The target is alkylmercury lyase from Actinomycetes.

Target sequence: MTTQAAEAQHLVKLMRAQFGLPDLMLHLTRLLAVGQPVTVDEVAAAGGWTVDQLRTELARHPSVEWDDDGRIAGFGLTLRATRHRFTFDDRTVYAFCATDTFEFPVILGRPGVVESVCPATGQTIRVELAPDRVLSVDPPQAVVTKIRPDHPVDDVRAEICDLGSFFASPQAAGDWLTHHPDGAIAPVHEDFEITRQAITQLGWAAK

Starting minibinder: GLTEQEIARELAALPDKAYKHPPYSDALLEKLLAIRDGDPARAERAERRVERALERDPSLRRYEADVRALEERVRR

In silico complex, binder last:
């Protein structure tokens, strides 16, 4: 088994353990990508769950973003600005972490552009994505940081997503690595392929 | 006006590197974009998030002068 395949299998196992409802993140991503906050009723209908089942599951996740009307505005894919911007068609959405942005074209079946900023150098990072491959990376040595726990966490945003950023180069990520010795960095192409394999294994890839 | 990427770049340049404080810096980005775009309801929601981040880590108040200067630039 290749290293990328092993990492993809680990990600699939973690995602299946992290969420009590199958395909929760698939349906949230698809619905939120329309560009409007979504109701619990809409998400429950999409997943084939009762409202009570979905509310119980969502209550386990403190990082679910709720608007003032009780609709979901974000969880992974978010309508609230973050440092990770994803543009596709005529829409802009954001992500909790760098790696989340790689899920979007695979799930949605649409090409898109990631724009972020290297927090060490201030350099703009731009990644063009197709559902099946990375089309371009600027700067070409850009990497992503990530934490990969061995078990589910209580707050996916605080414990995993907030630690996933784009850096202009491995050297630019050096301070981050010093502060997170159990963390990892990966080139953009490599992390995209791991992500694509995981999304495909979950059955979430667009046809 | 400043573009989203220029605003994000300014936030990344704050002392003690903003990537160490994502709840604060992401809330600030949302607030600044709302101010730029003339969306006061969005700005108010983002301000509540900024305030919660400051309550959890009061040391972040050390950036308030820099943030106010950036807000003024965004309003122009």
């Amino acid at each position: 088994m290749t290293t990328q395949a092993a990492e993809a299998q680990h990600l699939v196992k973690l995602m299946r353990a992290q969420f009590g409802l199958p395909d929760l993140m698939l349906h949230l991503t698809r619905l939120l990508a329309v560009g409007q906050p979504v109701t619990v009723d809409e998400v429950a209908a999409a997943g084939g769950w009762t409202v009570d089942q979905l509310r119980t599951e969502l209550a386990r996740h403190p990082s679910v973003e709720w608007d003032d009307d009780g609709r979901i505005a974000g969880f992974g894919l978010t309508l609230r600005a973050t440092r990770h911007r994803f543009t596709f068609d005529d829409r802009t959405v954001y992500a909790f972490c760098a790696t989340d942005t790689f899920e979007f074209p695979v799930i949605l079946g649409r090409p898109g552009v990631v724009e972020s900023v290297c927090p060490a150098t201030g350099q703009t990072i731009r990644v063009e994505l197709a559902p099946d491959r990375v089309l371009s990376v600027d700067p070409p040595q850009a990497v992503v940081t990530k934490i990969r726990p061995d078990h589910p966490v209580d707050d996916v945003r605080a414990e995993i997503c907030d630690l996933g950023s784009f850096f202009a180069s491995p050297q630019a990520a050096g301070d981050w690595l010093t502060h997170h010795p159990d963390g990892a960095i990966a080139p953009v192409h490599e992390d995209f392929e791991i992500t694509r394999q995981a999304i495909t294994q979950l059955g979430w890839a667009a046809k | 006006g400043l573009t989203e990427q220029e605003i994000a770049r300014e936030l990344a340049a704050l002392p003690d590197k903003a990537y160490k404080h994502p709840p604060y810096s992401d809330a600030l980005l949302e607030k600044l974009l709302a101010i730029r775009d003339g969306d006061p309801a969005r700005a108010e929601r983002a301000e509540r998030r900024v305030e919660r981040a400051l309550e959890r880590d009061p040391s972040l108040r050390r950036y308030e002068a820099d943030v106010r200067a950036l807000e003024e630039r965004v309003r122009r």

All structures here are computed, and every effect on binding is judged from those models rather than measured.

The first variant, with aspartate in place of the binder's Glu30, is predicted to bind far worse than the starting design. Glu30 lies against the target's Arg80 and Ala81 and hydrogen-bonds to the Ala81 backbone. With aspartate, the binder has no reliable placement. The charge is the same, so the likely problem is reach, aspartate being one methylene shorter.

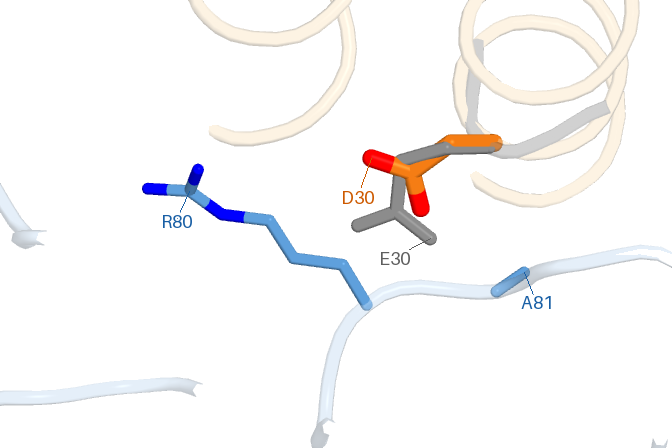
Aspartate (orange) in place of Glu30 (gray), laid onto the earlier pose, with the target's Arg80 and Ala81 in blue. These views use one predicted model apiece and draw its polar contacts as dashes; a bond that most other predictions lack is treated as absent in the text.

With glutamate in place of Gln5 and valine in place of Leu33, predicted binding drops sharply. Gln5, in the binder's first helix, only grazes the target's Glu115, Ser116, Val117 and Thr124, while Leu33, in the second, brushes the target's Ala81 and Tyr94. The variant cannot be placed with confidence. A new acid near Glu115 could be responsible, as could a poorer helix former at position 33.

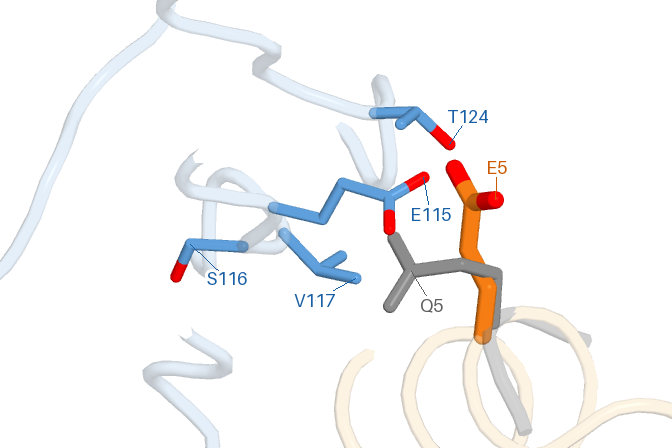
Glutamate in place of Gln5, laid onto the earlier pose, with the target's Glu115, Ser116, Val117 and Thr124.

The verdict on tryptophan in place of Glu30 is much poorer predicted binding. The model finds no dependable pose, so there are no new contacts to read. A bulky, rigid indole probably cannot reproduce glutamate's fit against the target's Arg80 and Ala81.

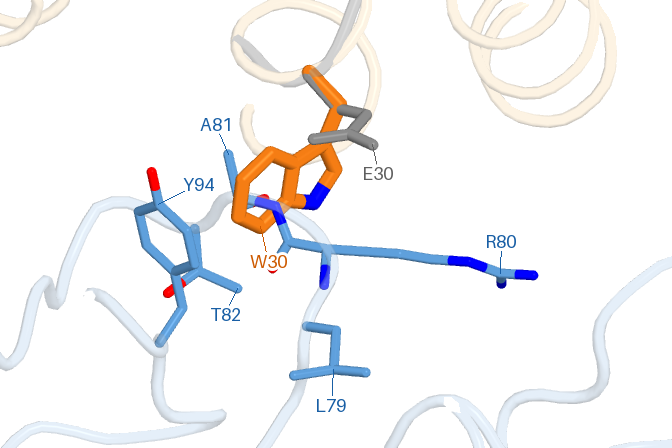
Tryptophan in place of Glu30, laid onto the earlier pose, with the target's Leu79 through Thr82 and Tyr94.

If asparagine goes in place of Gln5 and phenylalanine in place of Glu30, the starting design is expected to remain much the better binder. Again the pose is uncertain. A phenylalanine side chain cannot hydrogen-bond to the target's Ala81 backbone, which makes it a suspect, though the asparagine may contribute.

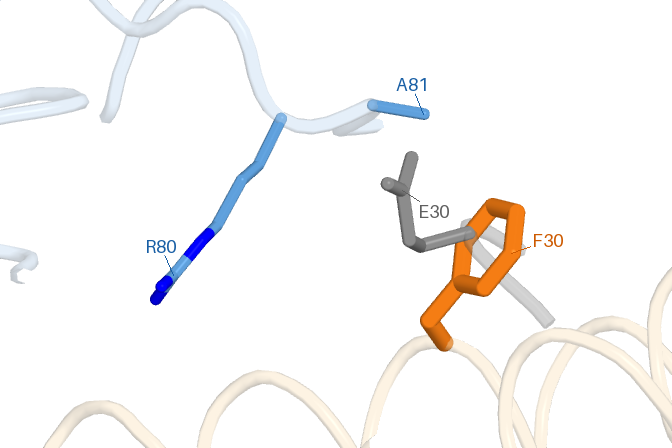
Phenylalanine in place of Glu30, with the target's Arg80 and Ala81.

Leucine in place of Ala8 gives a variant whose modelled binding is improved. From the first helix, alanine scarcely reaches the target's Val117, whereas leucine rests against both Val117 and Arg83. The added nonpolar contact apparently outweighs a lost hydrogen bond between the binder's Arg9 and the target's Thr124. This becomes the working design.

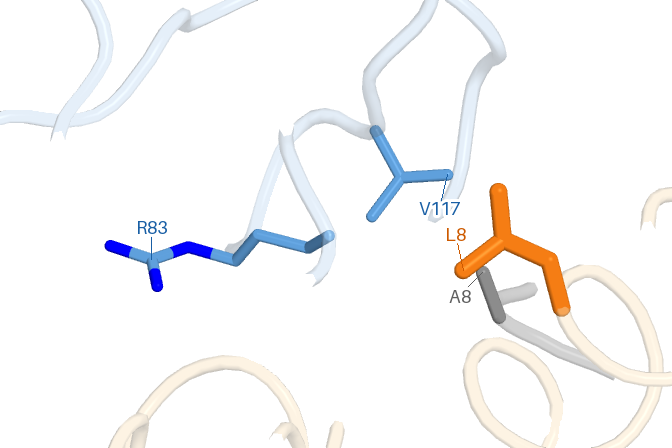
Leucine in place of Ala8, with the target's Arg83 and Val117.

The variant with methionine in place of Tyr19 is a keeper, predicted to bind better. In this binder loop, either residue sits against the target's Arg83, Val117 and Pro119, but methionine adds a hydrogen bond from its own backbone to Arg83. A slimmer side chain may let the loop settle closer. The swap is carried forward, although the binder's Arg48 loses its salt bridge to the target's Asp68.

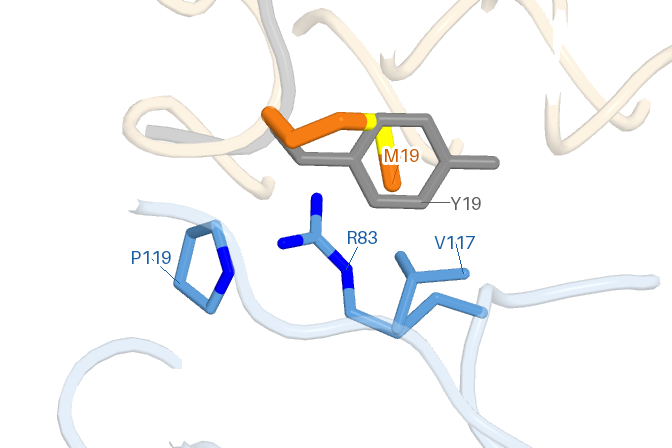
Methionine in place of Tyr19, with the target's Arg83, Val117 and Pro119.

Aspartate in place of Met19, with glutamate in place of Asp26, is next compared with the working design. Its computed binding is far worse, and the pose shifts. Asp19 leaves methionine's patch for the target's Ala120 and Phe167, near the like charge of Asp175. Glu26 keeps the salt bridge to the target's Arg83, but gives up the hydrogen bond to that residue's backbone and trades contact with Thr82 for the acidic Asp162. The binder's Lys20 also loses its salt bridge to Asp175. Either swap could be at fault.

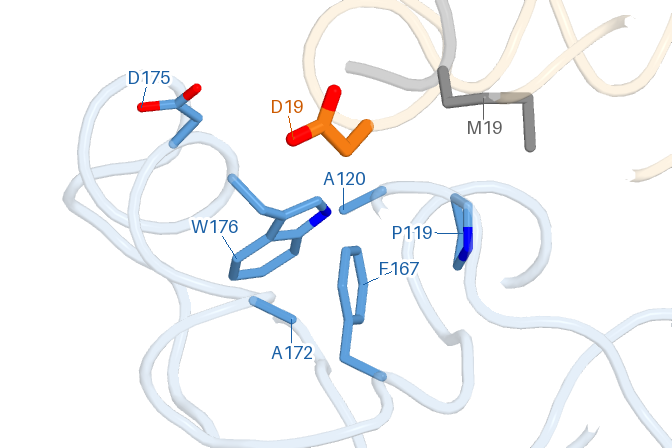
Aspartate in place of Met19, with the old binder laid onto the new pose, near the target's Pro119, Ala120, Phe167 and Asp175.

With serine in place of Thr3 and methionine in place of Gln5, predicted binding goes down. Neither residue at position 3 holds a contact with the target. Gln5 skims the target's Arg85 and Glu115, while methionine leans on Glu115, and the binder's Pro23 comes away from the target's Asp162. A nonpolar side chain may suit this charged patch poorly, but the two swaps are not separated.

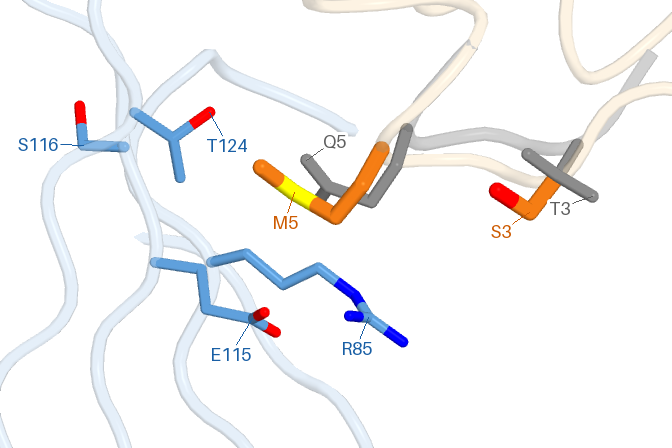
Methionine in place of Gln5 and serine in place of Thr3, with the target's Arg85, Glu115, Ser116 and Thr124.

The bottom line on glutamate in place of Pro23 is that predicted binding is essentially unaffected. Proline touches the target's Asp162. Glutamate, in a different pose, also reaches Leu163 and hydrogen-bonds to His180. These extra target contacts bring no clear gain, and the working design keeps proline.

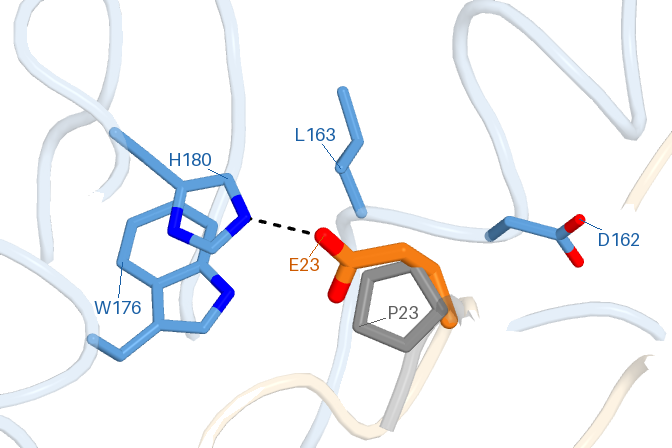
Glutamate in place of Pro23, with the old binder laid onto the new pose, near the target's Asp162, Leu163, Trp176 and His180.

If alanine goes in place of Pro23 and threonine in place of Arg49, the variant is expected to outperform the working design. Alanine retains only a trace of proline's contact with the target's Asp162. Arg49, in the binder's third helix, sits near the target's Arg157, whereas threonine makes no lasting contact. Relief of charge repulsion is plausible, but neither swap can be credited alone. Both are carried forward.

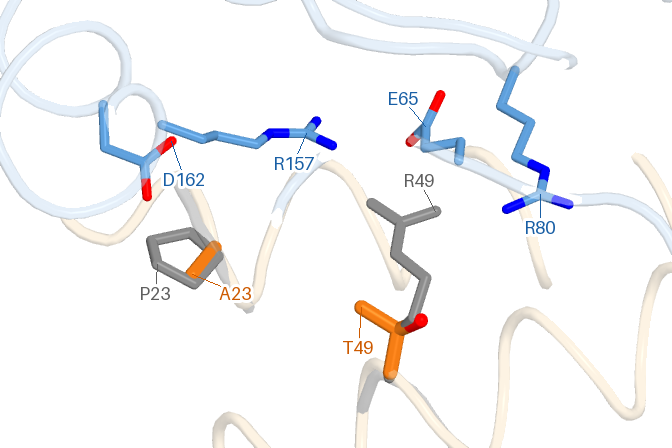
Threonine in place of Arg49 and alanine in place of Pro23, with the target's Glu65, Arg80, Arg157 and Asp162.

For leucine in place of Met19 together with glutamate in place of Lys20, modelled binding is improved. In the current working design, Met19 merely rests on the target's Arg83 and Pro119. Leucine recovers the Val117 contact and the backbone hydrogen bond to Arg83. Glu20 keeps lysine's contact with the target's Pro119 but loses Ala120 and the salt bridge to Asp175, which the binder's Lys17 takes over. The binder's Ser25 gains a hydrogen bond to Arg83, while its Glu4 and Pro22 lose some packing. The gain may reflect this whole rearrangement, and both swaps join the working design.

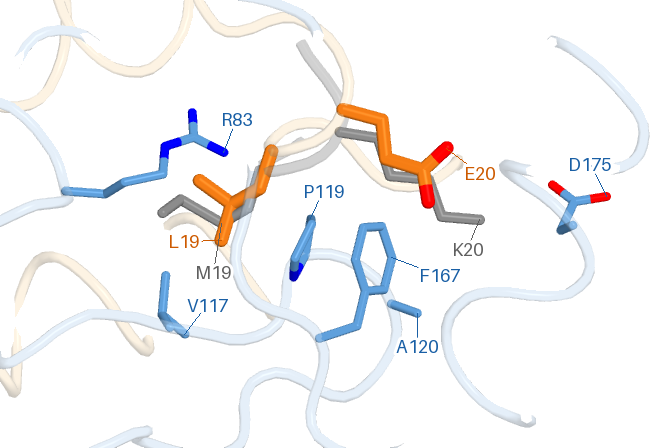
Leucine in place of Met19 and glutamate in place of Lys20, with the target's Arg83, Val117, Pro119, Ala120 and Asp175.

The variant with tryptophan in place of Leu19 is one to drop, as it is predicted to bind worse. Tryptophan still covers the target's Arg83, Val117 and Pro119, but Arg83 loses its hydrogen bonds with the binder's residue 19 backbone and Ser25. As with tyrosine, a large ring seems to hold the loop out of position.

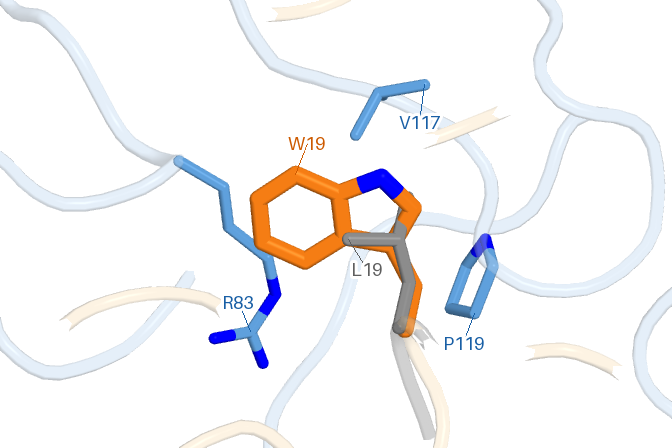
Tryptophan in place of Leu19, with the target's Arg83, Val117 and Pro119.

Set against the working design, asparagine in place of Arg9 is predicted to bind about equally well. Arg9 by now only brushes the target's Gly122 and Thr124, so little seems lost when asparagine makes no stable contact. The binder's Glu4 and Gln5 pick up contacts with the target's Arg85 without net benefit, and Arg9 stays.

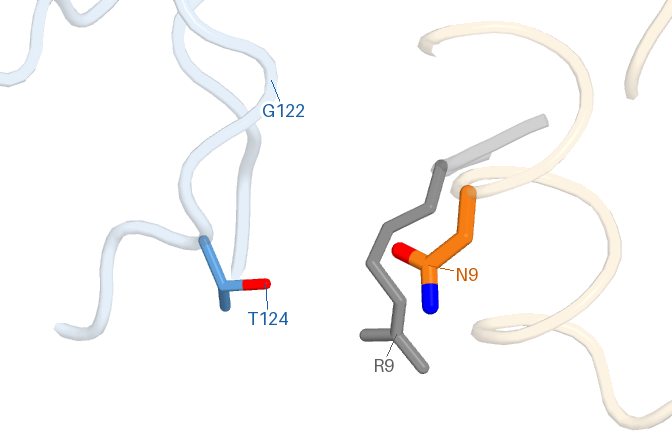
Asparagine in place of Arg9, with the target's Gly122 and Thr124.

With arginine in place of Glu30, computed binding falls. Arginine preserves the packing against the target's Arg80 and Ala81 and the hydrogen bond to the Ala81 backbone. However, it brings positive charge near the target's Arg157, and the binder's Arg48 loses its salt bridge to the target's Asp68, which had re-formed in the working design. The reach seems adequate and the charge unfavorable.

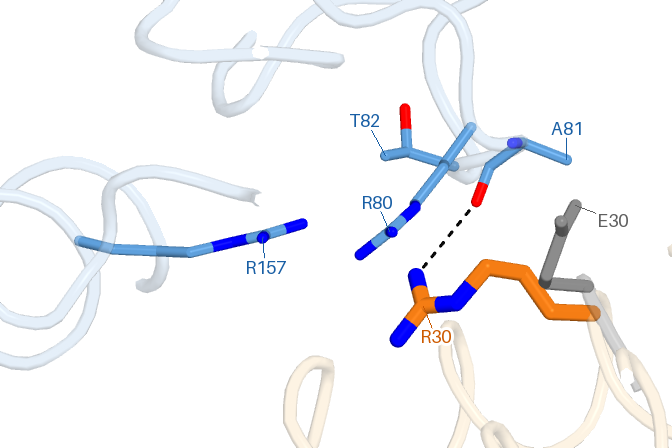
Arginine in place of Glu30, with the target's Arg80, Ala81, Thr82 and Arg157.

The upshot of isoleucine in place of Glu30 is far poorer predicted binding. Isoleucine touches the target's Ala81 but loses the hydrogen bond and the Arg80 contact. Farther off, the binder's Leu19 and Ser25 let go of the target's Arg83, although Pro22 regains it. This suggests that a long, polar residue at position 30 helps seat the wider interface.

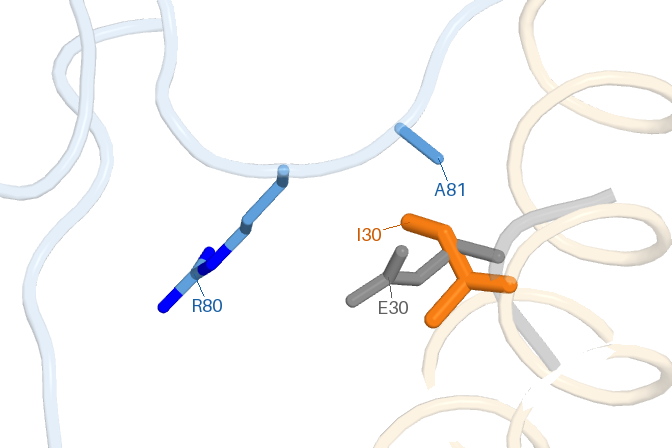
Isoleucine in place of Glu30, with the target's Arg80 and Ala81.

The best design overall carries Leu8, Leu19, Glu20, Ala23 and Thr49. It has a confidently modelled interface and is predicted to bind far better than the start.

Final sequence: GLTEQEILRELAALPDKALEHPAYSDALLEKLLAIRDGDPARAERAERTVERALERDPSLRRYEADVRALEERVRR

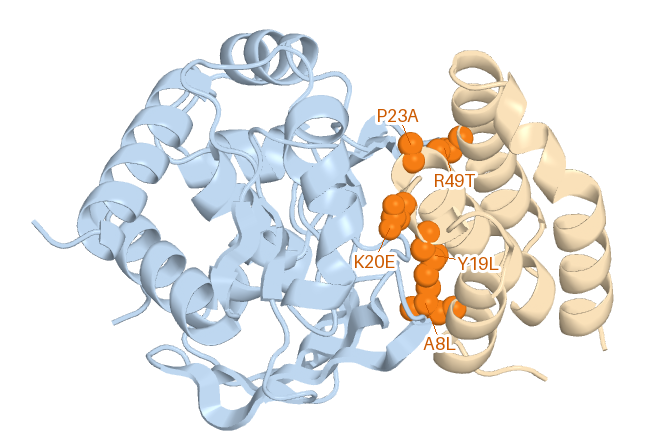
The final complex, with the target pale blue, the binder pale orange and the changed side chains as orange spheres.

The predictions favor a binder gathered around the target's Arg83. Leucines at binder positions 8 and 19 lie against it, with Leu19 also covering the target's Val117 and Pro119, while Ser25, Asp26 and the residue 19 backbone supply its polar partners. At position 30 they favor glutamate, which reaches the target's Ala81 backbone with a charge suited to the nearby arginines. Next to it, the binder's Leu29 covers the target's Ala81 and Thr82. Salt bridges, from positions never varied, complete the interface: binder Glu4 to target Arg85, Lys17 to Asp175, and Arg45 and Arg48 to Asp68. Glu20, Ala23 and Thr49 are supported only as parts of paired swaps.

The models disfavor shorter, nonpolar, aromatic or positive side chains at position 30, and large rings at 19. Less certainly, they argue against placing like charges beside the target's Arg157 or Asp175.